Shaping a minibinder against 6-carboxy-5,6,7,8-tetrahydropterin synthase

The binder covers a surface of bacterial 6-carboxy-5,6,7,8-tetrahydropterin synthase made up of a strand edge, neighbouring helices and several loops, where hydrophobic and acidic side chains lie close together. All structures and binding changes described here are computed predictions, not measurements.

The target sequence is: MSLSTTSEIRVTRVVDFCAAHRYHSDALSEEENARLFGKCHRPHGHGHNYRLEVTVGGPVDPITGMVINLADLDRILREQVIDQLDHSFLNHDIDHFAAVVPTTENIVLWLVDMLEPVLGAIGVSLRHLRLHESDTLFAEVEL

The 64-residue starting binder is: GSSKDKIIRLRIPDELKEEAEKVAKEFNVKLEKDDEGYYYLEGKLDDLYKVLNKLQLFYARVFR

Backbone model:
């Protein structure tokens, strides 16, 4: 019987950052932008205190007892998330968001693109991201 | 591994479910409902971007 040849354990790390953004699309007229996005379209932007839950999966190393070294995970999250997004204006500071509306959904997809290859390179799999824009609003992906 | 080859499940607001279903078919993306009642778009990363981009244009029509 083979229920699993490699057991996977998931570890979740949470990071916080603040960022500002504006909802605007060049594909829409100014009237359409204002109607669709309302207050989120104000020209000087607005900000949120984001909370990101990052879940990785992998086998427990039999020597170290760890799925991933937390110092390595923390370094990756600092370099890929915090250093890029914290205290930023997403539309202006991140090339992707110059053209893509920085909704919670689009930000979480961008984070998949940023994190998945770096985590894979150190032998763990990105399994889940949940990005909270507030206590009552989040977007999430499963891999 | 590459995220471009992986199938990703993105949770979407309930308000978008009908239009998401229509748009998702266009881009080889599925709309699914989980056991908790939440709706997800399931597809490759690049296809999900295409669906979301088209859904934001639909938002302009819905939130008048």
């Amino acid at each position: 019987m083979s229920l699993s040849t490699t057991s996977e354990i998931r570890v979740t790390r949470v990071v916080d950052f603040c960022a500002a953004h504006r909802y605007h699309s060049d594909a829409l007229s100014e009237e359409e932008n204002a109607r669709l996005f309302g207050k989120c379209h104000r020209p000087h932007g607005h900000g949120h205190n984001y909370r990101l839950e990052v879940t990785v999966g992998g086998p427990v190393d039999p020597i170290t007892g760890m799925v991933i070294n937390l110092a390595d995970l923390d370094r990756i999250l600092r370099e890929q998330v915090i250093d890029q997004l914290d205290h930023s204006f997403l539309n202006h500071d991140i090339d992707h968001f110059a053209a893509v509306v920085p909704t919670t959904e689009n930000i979480v997809l961008w984070l998949v693109d940023m994190l998945e290859p770096v985590l894979g390179a150190i032998g763990v799999s990105l399994r889940h991201l949940r990005l909270h824009e507030s206590d009552t609003l989040f977007a999430e992906v499963e891999l | 591994g590459s995220s471009k080859d992986k199938i990703i499940r993105l949770r979407i607001p309930d308000e978008l479910k009908e239009e998401a279903e229509k748009v998702a078919k266009e881009f080889n993306v599925k709309l699914e409902k989980d056991d908790e009642g939440y709706y997800y778009l399931e597809g490759k990363l690049d296809d999900l971007y295409k669906v979301l981009n088209k859904l934001q244009l639909f938002y302009a029509r819905v939130f008048r």

Each candidate is built on the running best, initially this starting design. Residues belong to the binder unless marked as the target's.

I8 rests on target V141 and L45 on target L109 and D113, while K22 and D47 make no lasting contact. Can I8F+K22E+L45A+D47N be regarded as beneficial for engaging the target? No, it is predicted to be highly detrimental. No reliable bound arrangement emerges. Crowding at position 8 or lost packing at 45 could be responsible, but the effects cannot be separated.

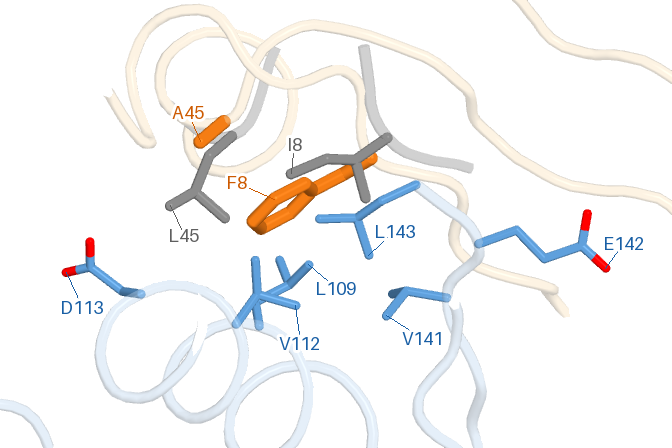
I8F and L45A overlaid on the earlier pose near target L109, D113 and V141, with old side chains gray, new ones orange and target residues blue. Dashes in these pictures mark polar contacts in a single prediction; only those that persist from model to model count as bonds in the text.

Y40, in the third strand, only grazes target E140. Does the Y40P variant still hold onto the target as well as before? No, it is predicted to hold on less well. Its placement becomes uncertain, perhaps because proline lacks a backbone NH and distorts the strand.

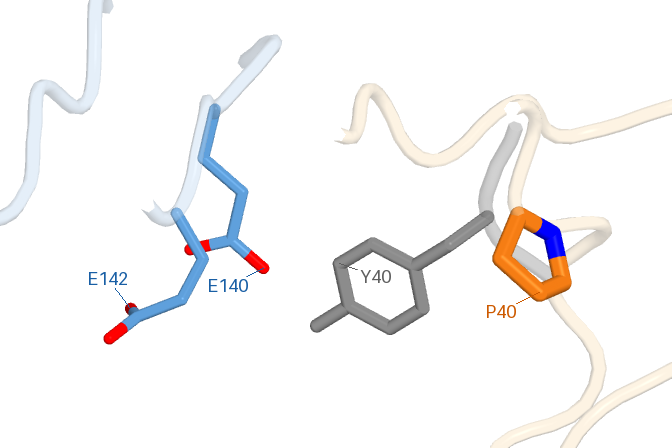
Y40P beside target E140 and E142.

The terminal R64 lies against target R35. Where does the R64K variant land relative to the running best? On par, by prediction, and it is not kept. K64 finds no stable partner, and contacts elsewhere are both gained and lost, suggesting that the contact with target R35 matters little.

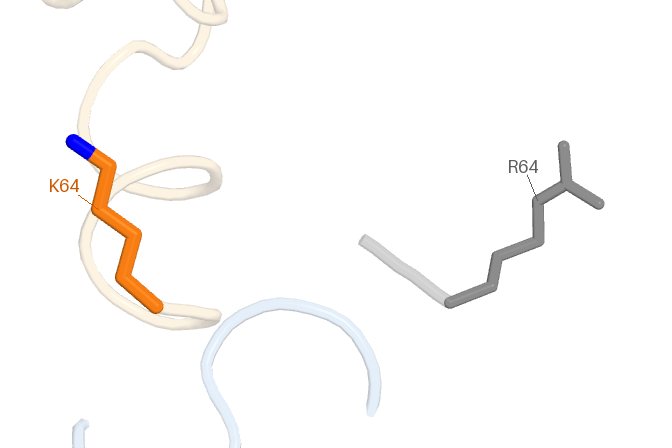
R64K, with the old binder overlaid on the new pose and no target residue near enough to draw.

R9 pairs its backbone with target E142, and F63 has no regular partner. Y49 contacts target H96 and L109 and hydrogen-bonds to the backbone of target W110. What is the expected affinity change for R9K+Y49Q+F63M? An increase, making this the running best. K9 keeps the backbone pairing, M63 stays free, and Q49 only brushes target H96 and L109. These contacts do not explain the gain.

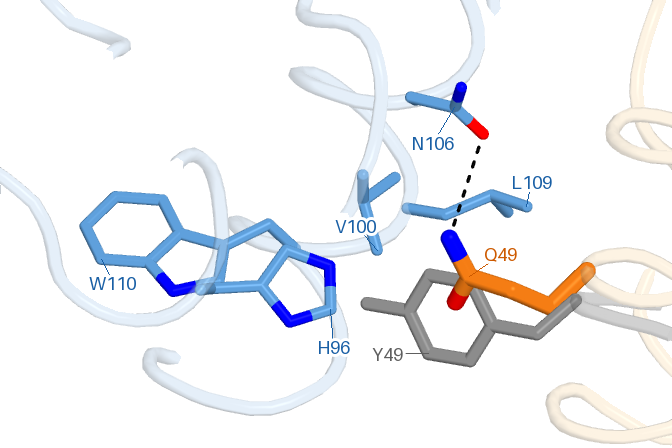
Y49Q near target H96, L109 and W110.

R11 lies on target F138 and binds target E140 through both backbone and salt bridge. F58 skims target L36, while L57 and R61 lack lasting contacts. Can R11T+L57K+F58I+R61H be regarded as beneficial? No, it is predicted to be very harmful. The binder has no dependable position, plausibly in part because threonine cannot replace arginine's reach and charge.

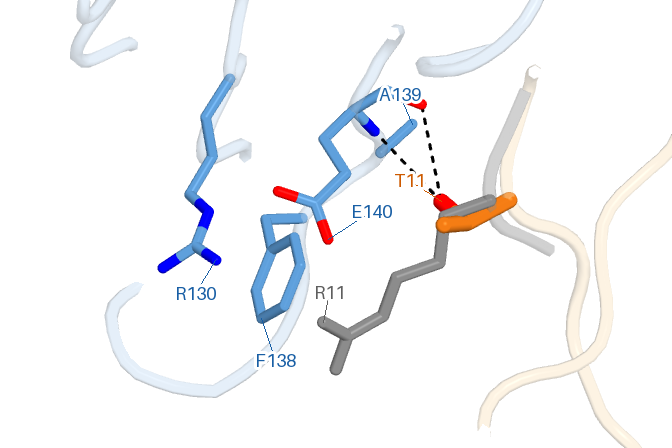
R11T near target R130, F138 and E140.

L52, in the second helix, sits against target E105. Does the L52K variant hold on as well as before? No, its predicted hold is far weaker. No convincing complex forms, despite the chance to pair opposite charges. The leucine probably occupies a sheltered spot where a charge is costly to bury.

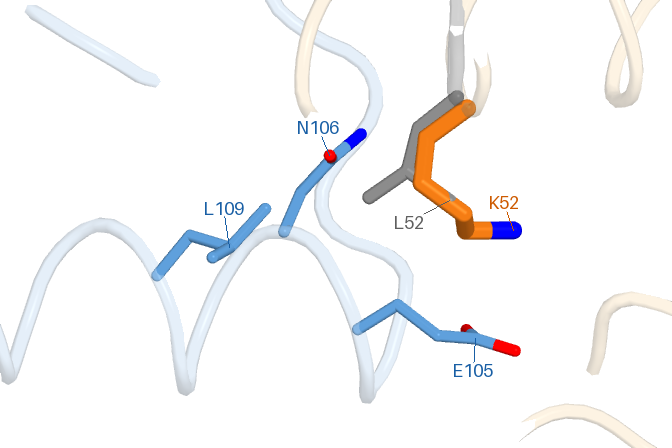
L52K beside target E105, N106 and L109.

R11 engages target F138 and E140, L45 meets target L109 and D113, and F58 grazes target L36. Where does R11N+L45G+F58Y land relative to the running best? Far below it in the prediction. The binding mode is unresolved. Asparagine forfeits the salt bridge, and glycine removes packing and may loosen the helix, so either could contribute.

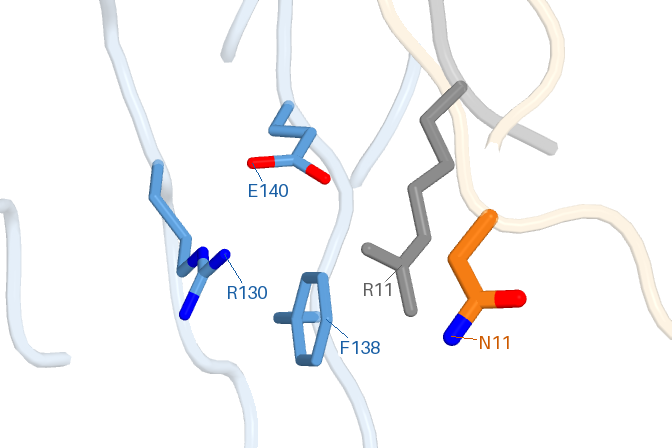
R11N overlaid on the earlier pose near target R130, F138 and E140.

S3 touches target E116, K6 forms a salt bridge with it, and K9 and R11 pair with target E142 and E140. What is the expected affinity change for S3Y+K6Y+K9D+R11D? A large decrease. The binder cannot be placed reliably, probably because it loses positive charges and presents aspartates to an already acidic strand.

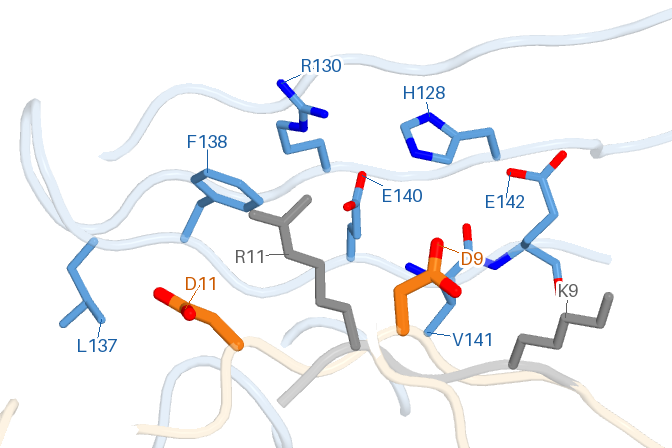
R11D and K9D overlaid on the earlier pose near target E140 and E142.

N53, in the second helix, lightly touches target V100. Can N53K be regarded as beneficial for engagement? Yes, it is predicted to help, and it is carried forward. K53 has no persistent partner here, so direct contacts offer no explanation, though a positive charge may suit this acidic surface.

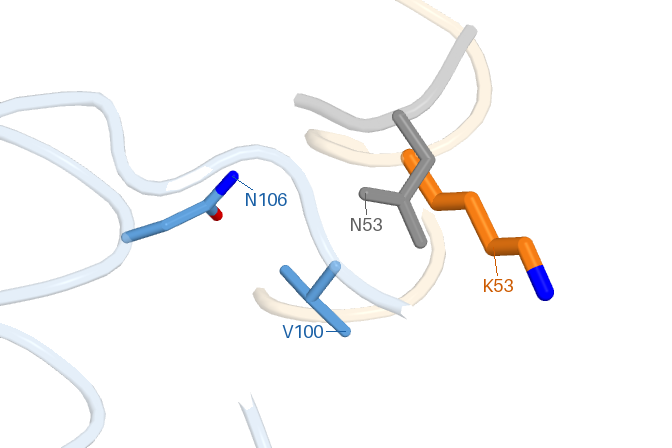
N53K near target V100 and N106.

S3 contacts target E116, L10 target L109 and V141, R11 target F138 and E140, and L57 target L28. Does S3D+L10Y+R11S+L57I hold on as well as before? No, it is modelled as holding far less well. No clear docking arrangement remains. Tyrosine may overfill the leucine's site, serine gives up a salt bridge, and aspartate may repel target E116.

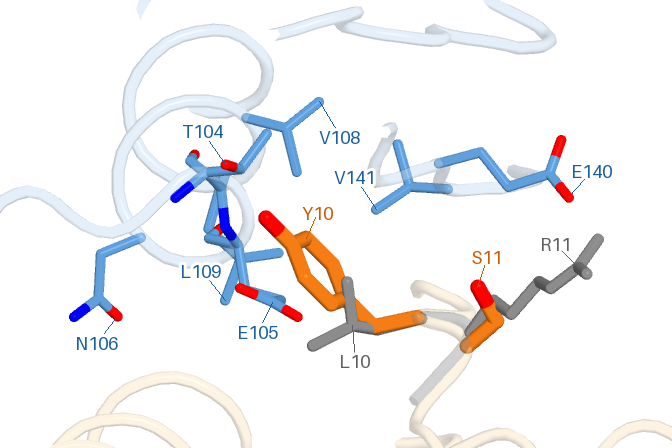
R11S and L10Y overlaid on the earlier pose near target L109, E140 and V141.

Y40 has no consistent target contact at this stage. Where does Y40W land relative to the running best? Above it, by prediction, so it takes over. W40 lies against target E140 and E142, suggesting that the larger ring spans a gap that tyrosine hardly crosses. L10 also gains target E105, and L45 trades target L109 for target V112.

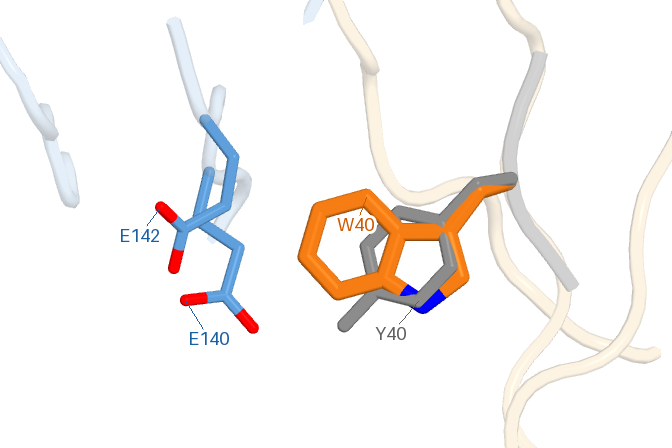
Y40W beside target E140 and E142.

I8 rests on target V141 and L143, and L10 on target E105, L109 and V141. R64 now forms a salt bridge with target E105 and touches target L137. What is the expected affinity change for I8W+L10N+R64S? A steep decrease. The complex is poorly defined, possibly because the first strand's hydrophobic face tolerates added bulk or polarity badly, though the lost salt bridge could also matter.

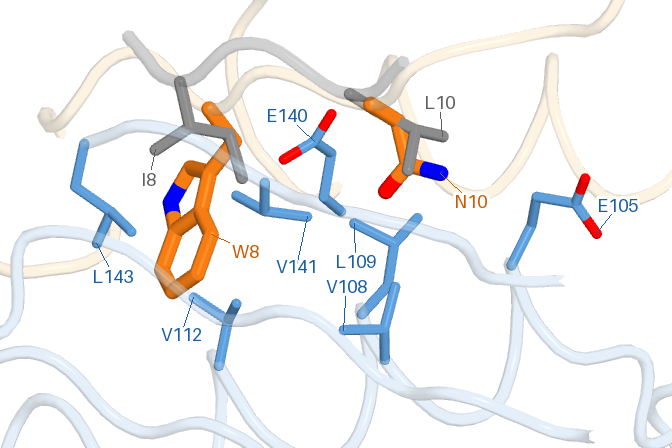
I8W and L10N overlaid on the earlier pose near target L109, V141 and L143.

L48, in the second helix, leans on target L109. Can L48W be regarded as beneficial? No, it is computed to be strongly detrimental. The binder finds no trustworthy fit, most likely because tryptophan is too large for this leucine-to-leucine contact.

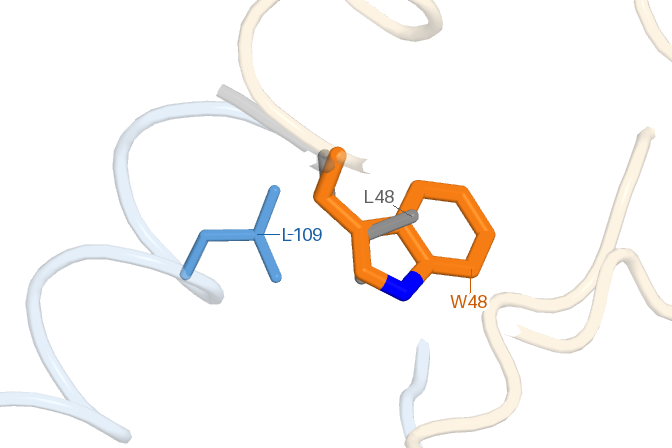
L48W beside target L109.

Q56, further along that helix, just reaches target S25, F37 and V101. Does the Q56E variant still hold on as well? Yes, and it is predicted to hold even better, becoming the running best. E56 settles against target V101 and hydrogen-bonds to its backbone, plausibly because a carboxylate is a strong acceptor. K53 gains a hydrogen bond to the backbone of target A99, Y59 gains one to target E105, and L45 regains target L109.

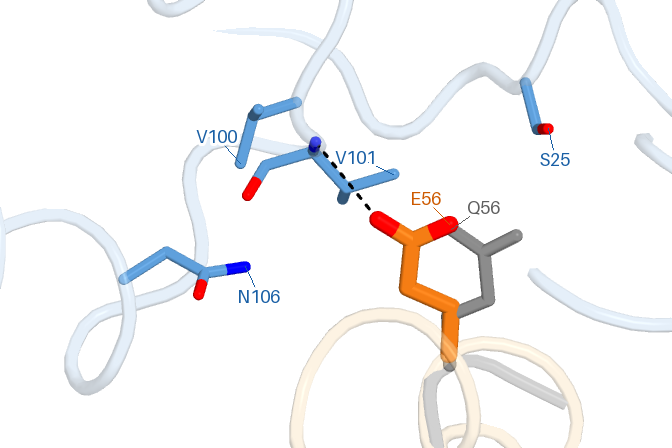
Q56E near target S25 and V101.

K17 has no stable contact, Q49 meets target L109, and L57 meets target L28. R64 engages target T104, E105 and L137. Where does K17A+Q49R+L57P+R64H land relative to the running best? Above it in the prediction, and all four substitutions are kept. R49 lies on target H96 and forms a salt bridge with target D113, P57 retains target L28, and A17 and H64 are unengaged. K53 also pairs with target D26, and E56 hydrogen-bonds to target S25. The new charge pairs may explain the gain, but no substitution is tested alone.

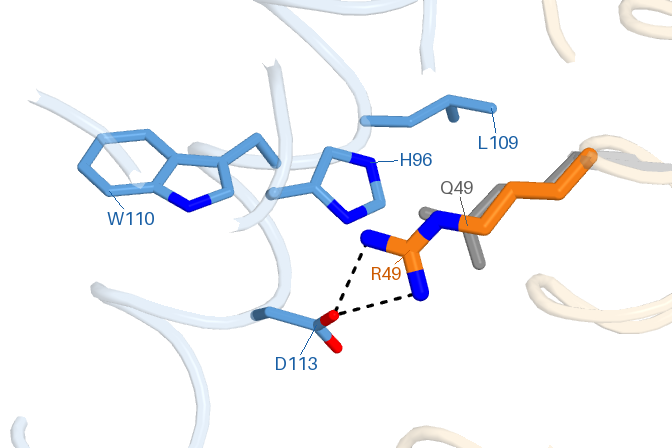
Q49R near target H96 and D113.

K9 pairs with target E142, W40 covers target E140 and E142, R49 engages target H96 and D113, and P57 touches target L28. What is the expected affinity change for K9R+W40Y+R49Y+P57L? A large decrease. R9 adds a salt bridge to target E142, Y49 reaches target L109, and L57 adds target L36. However, Y40 only skims target E140, and the salt bridges from positions 49 and 53 disappear. Those losses seem to outweigh the additions.

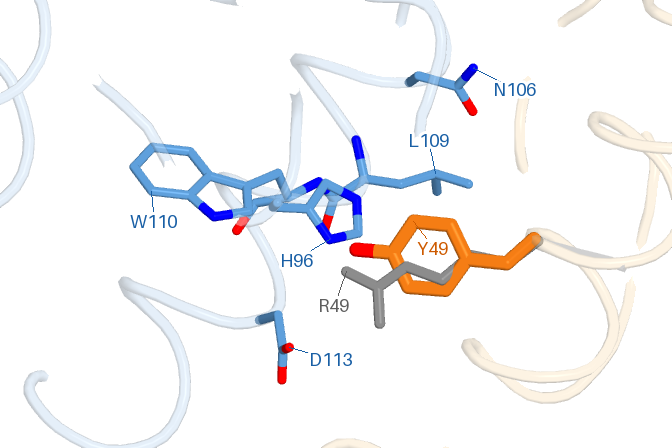
R49Y near target H96, L109 and D113.

The overall best carries R9K+K17A+Y40W+Y49R+N53K+Q56E+L57P+F63M+R64H. It is predicted to bind far better than the starting design, with a confidently modelled interface.

Its sequence is: GSSKDKIIKLRIPDELAEEAEKVAKEFNVKLEKDDEGYYWLEGKLDDLRKVLKKLEPFYARVMH

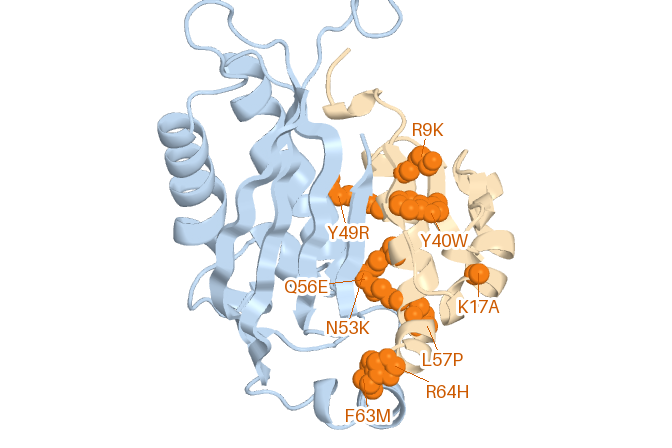
The final complex, with the target pale blue, the binder pale orange and side chains that differ from the start as orange spheres.

The predictions favor a binder whose first strand pairs with target E142 and E140 through the backbone at positions 9 and 11. Medium-sized aliphatic residues at 8, 10, 45, 48 and 52 cover the patch around target L109, V112, V141 and L143. Around them, the favored side chains are positive: K6 facing target E116, R11 facing target E140, R49 facing target D113 and K53 facing target D26.

Single substitutions give the clearest support for tryptophan at 40, lysine at 53 and glutamate at 56, and they argue against proline at 40, tryptophan at 48 and lysine at 52. With less certainty, since these changes come in groups, the predictions also disfavor replacing R11, shrinking L45, putting bulky or polar residues on the hydrophobic face formed by 8 and 10, and setting acidic side chains against the target's acidic strand.